Scientist: A tyrosine sits on a strand of our target, a UspA domain-containing protein from Noviherbaspirillum, just beyond a helix that ends in acidic residues. What makes a good nanobody for that surface?

The target sequence is: MRKILVPVDASESARHAALHAAALANDNPAIQLHLLNVQEPLEVRSHAYLSPQETKSIQATDAQAVLQKVMELLDEAGVAYRADWRAGDIAPTVAAYAEEIGCESIVMGTRGLGPVGNLVMGSVATKVVHLVKVPVTLVK

The starting nanobody, numbered sequentially along its chain, is: EVQLVESGGGLVQAGGSLRLSCVASGITVETSWLAWYRQPPGNERDWVATIGRKKTRYADSVKGRFTVSRDNAKNTLYLQMNSLEPEDTATYYCWDPFNDIWGQGTLVTVSS

Co-folded model of the target and the binder:
């Protein structure tokens, strides 16, 4: 059983990471992909007057929208995957989920390049690399 | 509890056809990734096909001869095997990769 974790958000680099992981799975049918979207706490993203139930409903809807776009790409590629979401700080939540599922590696997007073309690793990717004990593949 | 039960195996002459069934419980075949594998006598299990939500993938050795399909009302996965050759002789298994559940297998023997 070979599990690859693919954290995703709405960015193009996340989409590229998912397609890269799909190519790996096409080459090895024993690979299964695990998509994860992490929703930050709504205090960071929204107004204070939502009930806890309303907060979770918004997060679930936003997570589903992000996941659905990537799931469509993987469905067209014909690769096996599961998709889930969690609320929390992005990098620690990715690291905890990697341990939860027992993945052998992580494939994730990196934030874009700086204005002069230097590769600039996003803060989430940097934190994930420091927190996990499995190989991490960063995809532009 | 996830369970997979294969059936439909038997003895068939070369050039013949068989349809194998994999009846699932504990999962929904319509939305699951399932695979067919086969184990020739004295050999390792070989991948045959994987059925996804939009695309089915086949091993090169069976492409064009084997077709995977679903019957969602019966929660059943099928493997239609045509133009069978003696090299197709094997025990055929269905597999759920996410739960790591195999069926018991069904034996297919293709005679000359």

Colleague: We can follow the substitutions, comparing each trial with the working design, the best so far. All structures and effects on binding are inferred from computer predictions, not measured.

Scientist: The first trial is F98S, in the nanobody's CDR3. What does the phenylalanine touch?

Colleague: That is unclear, because the starting design has no reliable pose. F98S is predicted to weaken binding, and the variant cannot be placed either.

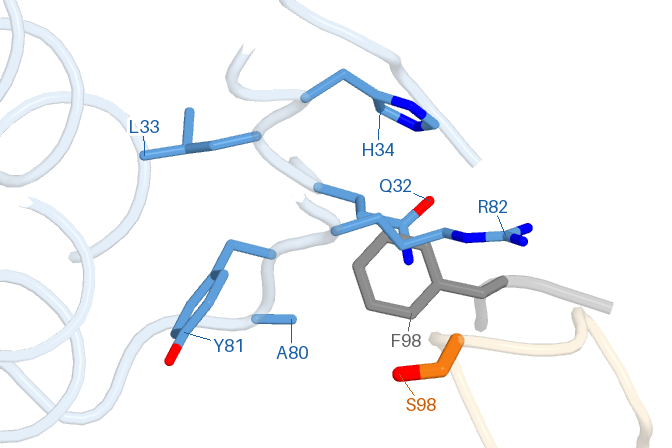
F98S near target Q32, H34 and Y81, with the old side chain gray, the new one orange and target residues blue. Dashes in these pictures mark polar contacts in a single prediction; the discussion ignores those that don't recur across predictions.

Scientist: What about R57S, in CDR2?

Colleague: The arginine's partners are equally uncertain. Serine is predicted to weaken binding, with no dependable pose to explain why.

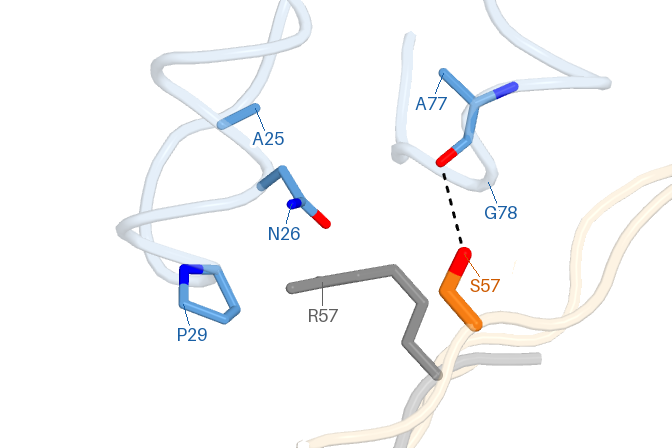
R57S near target N26, P29 and G78.

Scientist: And R57G, removing that side chain altogether?

Colleague: Again the prediction is weaker binding and an unresolved pose. Both replacements give up length and charge, so either could matter.

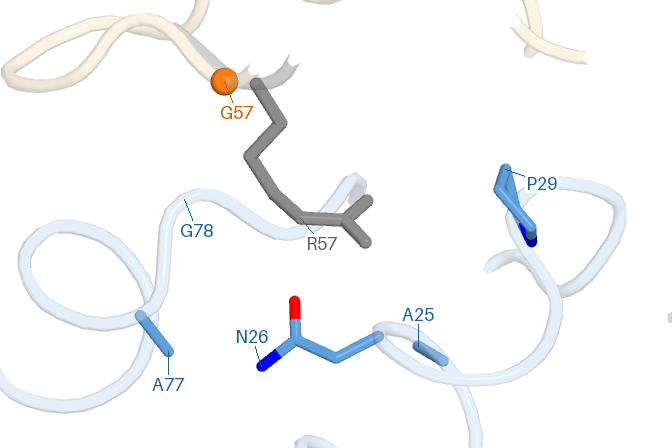
R57G near target N26, P29 and G78.

Scientist: Suppose W33K in CDR1 comes with P97M in CDR3.

Colleague: Neither original residue has known contacts. Together they are predicted to weaken binding. The pose stays uncertain, and their effects cannot be separated.

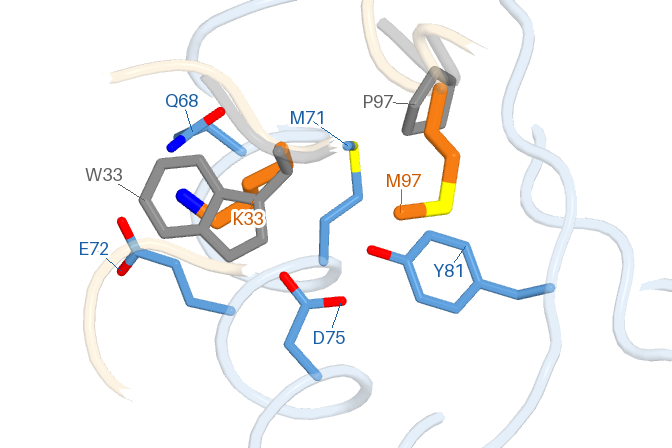
W33K and P97M near target M71, D75 and Y81, with the old binder laid onto the new pose.

Scientist: How does P97Q fare, replacing that same unplaced proline?

Colleague: It is predicted to strengthen binding and becomes the working design. A credible pose emerges, with Q97 hydrogen bonding to the backbone of target P29 and I31, and its own backbone bonding to target Q32. Proline has neither a polar side chain nor a backbone NH, so glutamine probably helps anchor the loop.

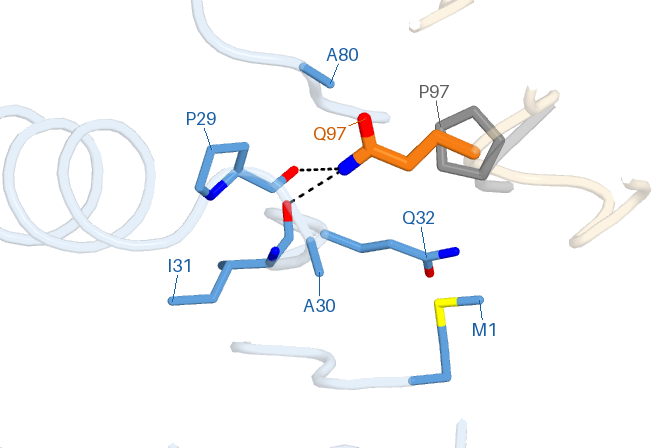
P97Q beside target P29, I31 and Q32.

Scientist: What happens with K54D, in CDR2?

Colleague: K54 rests against target D75 and forms a salt bridge with E76. Aspartate is predicted to weaken binding greatly, and no reliable pose remains. A negative charge facing those acidic residues is likely repelled.

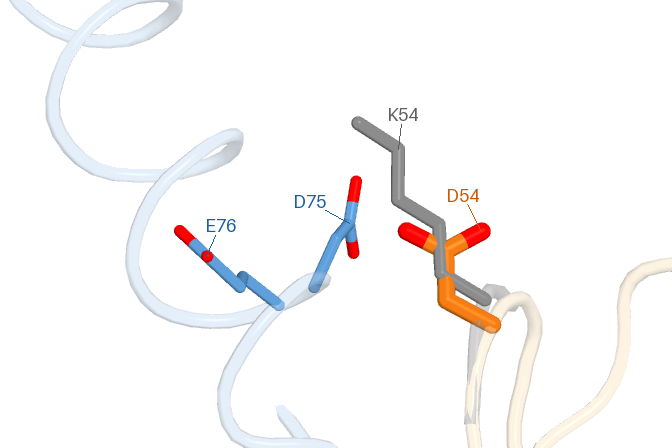
K54D beside target D75 and E76.

Scientist: And F98D?

Colleague: In the working design, F98 lies across target Q32, H34, A80, Y81 and R82, on neighboring strands. The substitution is predicted to weaken binding. D98 makes only a backbone hydrogen bond to R82, and binder R53 loses its salt bridge to target D75. A small charged group apparently cannot replace the ring's packing.

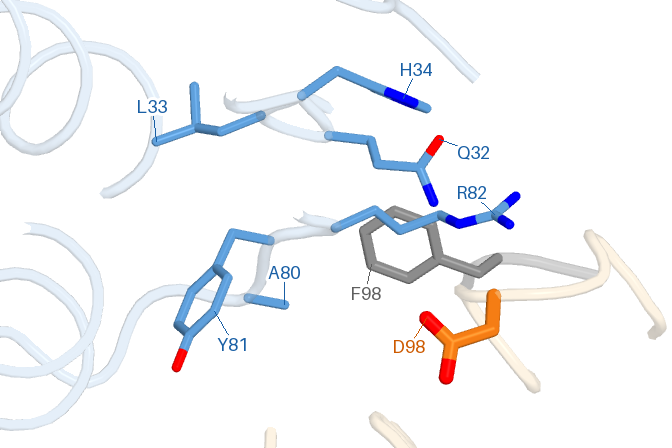
F98D against target Q32, H34, Y81 and R82.

Scientist: Take R53V and R57L together, both in CDR2.

Colleague: R53 packs against target D75 and pairs with its charge. R57 hydrogen bonds to target N26 and the backbones of N26 and G78, and leans on G78. The pair is predicted to weaken binding sharply, leaving no trustworthy pose. Hydrophobic side chains cannot supply those polar bonds, though this trial cannot apportion the loss.

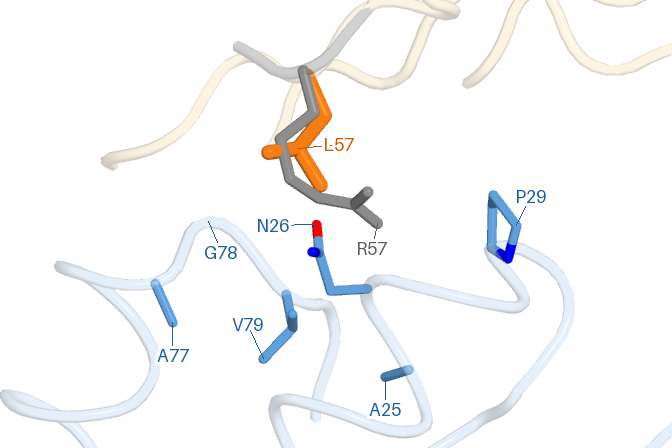
R57L near target N26 and G78, with the variant laid onto the earlier design's pose.

Scientist: What about R53I alone, at that D75 contact?

Colleague: Predicted binding is much weaker, and the pose again becomes uncertain. Position 53 is therefore sensitive by itself, probably because it needs to meet the aspartate's charge.

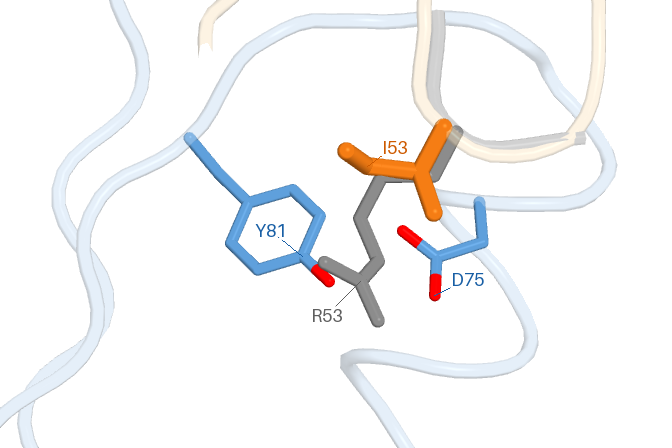
R53I near target D75 and Y81.

Scientist: Then F98I, where the ring covers the strands?

Colleague: Binding is predicted to stay about the same, so F98 remains. I98 packs against target Y81 and R82, and its backbone bonds to Q32. Binder Q97 gains contact with target A80, while binder W33 shifts its hydrogen bond from the backbone of Y81 to that of V79. Given the serine and aspartate results, hydrophobic bulk seems to matter more here than aromaticity.

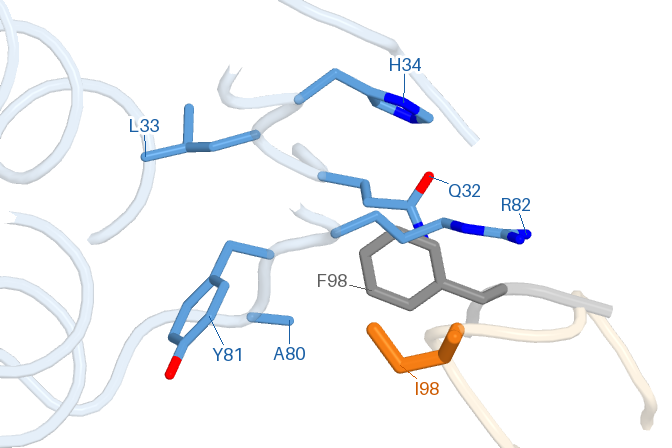
F98I against target Q32, Y81 and R82.

Scientist: What does W33F do?

Colleague: W33 contacts target V79, A80 and Y81 and hydrogen bonds to the Y81 backbone. Phenylalanine is predicted to strengthen binding and is carried forward. It still touches A80 and Y81, and binder K55 gains contact with target A77. The R53 salt bridge drops out, although it reappears in subsequent models. The smaller ring may fit more closely, but the contacts do not clearly explain the gain.

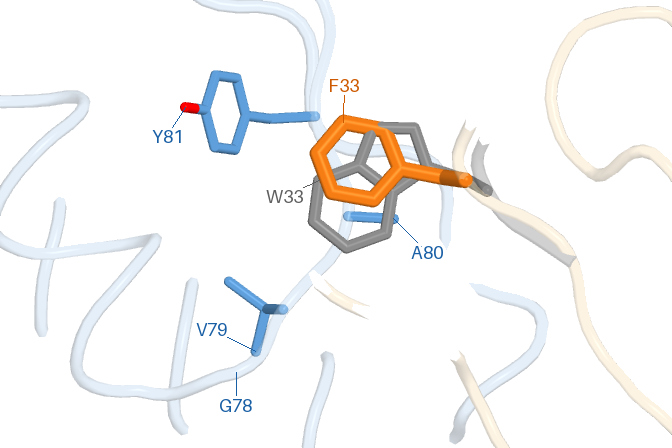
W33F beside target V79, A80 and Y81.

Scientist: How about N99S with D100E, in CDR3?

Colleague: N99 only grazes target R82, and D100 just brushes target M1. The pair is predicted to strengthen binding, and both join the working design. S99 has no persistent partner, while E100 forms a salt bridge with target R2 and a hydrogen bond with Q32. Binder R57 loses its packing against N26. Glutamate's extra reach is a plausible cause, but neither substitution is tested alone.

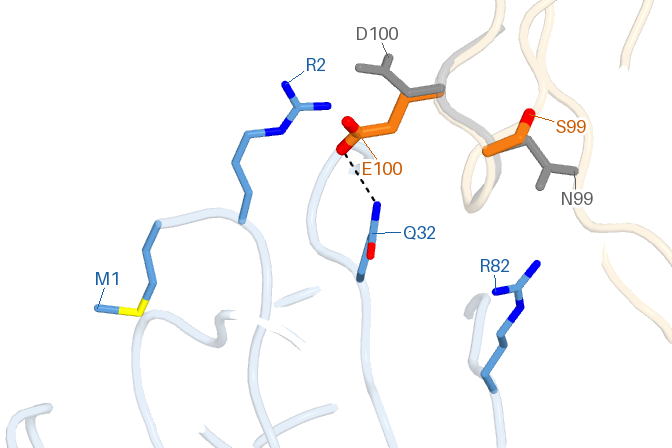
N99S and D100E near target M1, R2, Q32 and R82.

Scientist: And R53Y?

Colleague: R53 is paired with target D75 in the working design. Tyrosine is predicted to weaken binding severely. The pose shifts: Y53 lies against target Q68, M71 and E72, hydrogen bonds to Q68, and bonds through its backbone to D75 and Y81. Binder T31 picks up target M71 and A83, but K54 leaves D75 and E76, and framework W47 leaves target P29. The new contacts apparently cannot make up for losing the charge pairs.

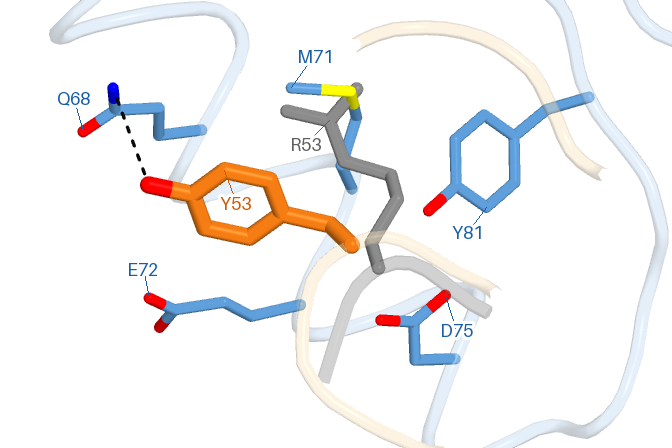
R53Y near target Q68, M71, E72 and D75, with the old binder laid onto the new pose.

Scientist: What if F33H comes with R57N?

Colleague: F33 sits against target A80 and Y81, while R57 bonds to N26 and the G78 backbone. A large weakening of binding is predicted, with no reliable pose. Histidine is more polar than phenylalanine and asparagine is shorter than arginine, so either or both could be responsible.

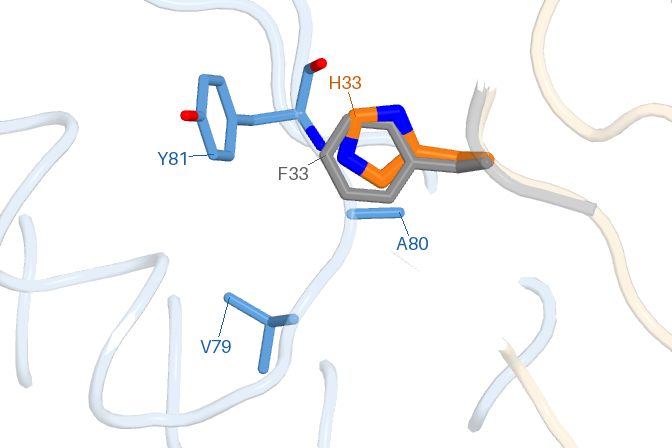
F33H near target V79, A80 and Y81, with the variant laid onto the earlier design's pose.

Scientist: And K54H, where the lysine meets target D75 and E76?

Colleague: That is predicted to weaken binding. H54 still touches D75 but forms no salt bridge with E76, while binder R57 regains packing against N26. Mostly neutral histidine costs less than aspartate did in the earlier design, which fits a preference for positive charge.

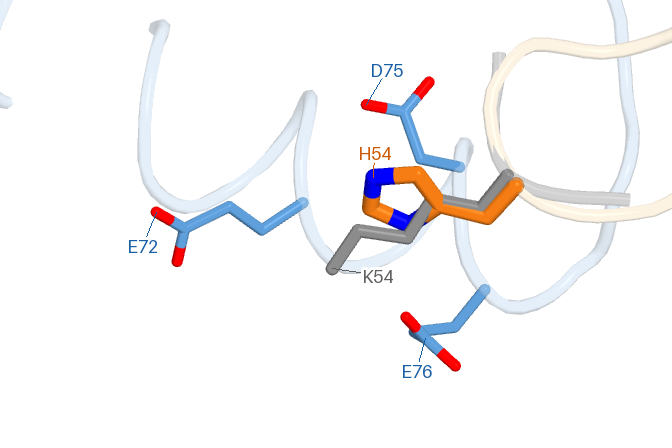
K54H beside target E72, D75 and E76.

Scientist: What about F33V, at the contact with target A80 and Y81?

Colleague: Valine is predicted to weaken binding substantially, and the nanobody can no longer be placed reliably. Hydrophobicity alone seems insufficient here, as the short, branched side chain probably cannot cover what a ring does.

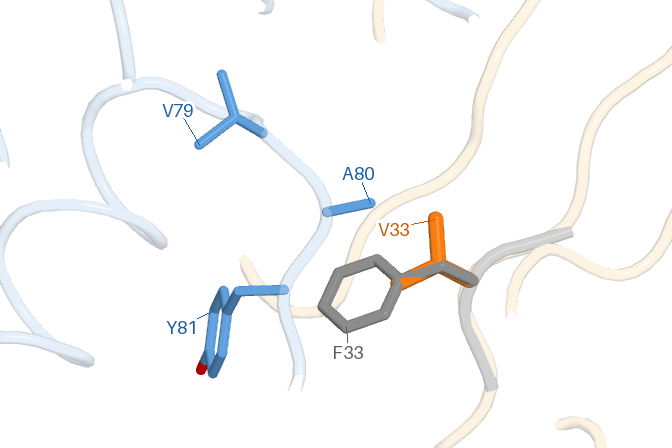
F33V near target V79, A80 and Y81, with the variant laid onto the earlier design's pose.

Scientist: And R57L with Q97Y?

Colleague: R57 bonds to target N26 and G78, and Q97 to P29, I31 and Q32. Together the substitutions are predicted to weaken binding. L57 keeps only packing against G78. Y97 retains the bonds to P29 and Q32 and touches A80, but loses I31. Binder F33 gains target V79, and binder W95 trades target A30 for M1. The lost hydrogen bonds may outweigh the added packing, though neither substitution can be singled out.

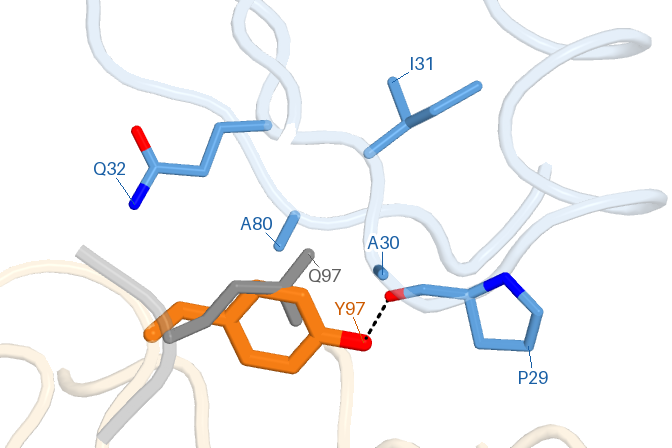
Q97Y beside target P29, I31, Q32 and A80.

Scientist: Which design is best overall?

Colleague: The one carrying W33F, P97Q, N99S and D100E. It is predicted to bind far more strongly than the start, with moderate confidence in its interface.

Its sequence is: EVQLVESGGGLVQAGGSLRLSCVASGITVETSFLAWYRQPPGNERDWVATIGRKKTRYADSVKGRFTVSRDNAKNTLYLQMNSLEPEDTATYYCWDQFSEIWGQGTLVTVSS

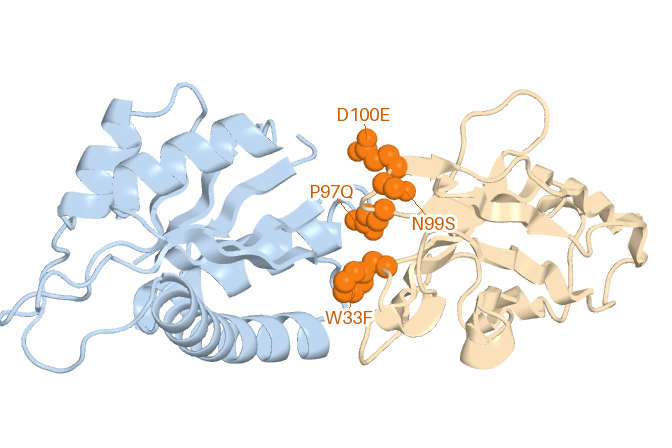
The final complex, with the target pale blue, the binder pale orange and side chains that differ from the start as orange spheres.

Scientist: So what does this target want from a binder?

Colleague: The predictions favor positive charge in CDR2, with R53 facing target D75 and K54 facing E76. Binder K55 and R57 add hydrogen bonds around the end of that helix, and R57 also reaches target N26. Over the strands, they favor an aromatic ring at binder position 33, preferably phenylalanine, against target A80 and Y81, and a bulky hydrophobic residue at 98, either phenylalanine or isoleucine.

Along the target's loop at P29 to I31, they favor glutamine at binder position 97, with W47 and W95 packing nearby. Glutamate at 100 suits target R2, although its support comes only alongside S99. The changes to avoid, on these predictions, are removing or reversing the charges at 53 and 54, shortening R57, putting valine at 33, and placing a small polar residue at 98.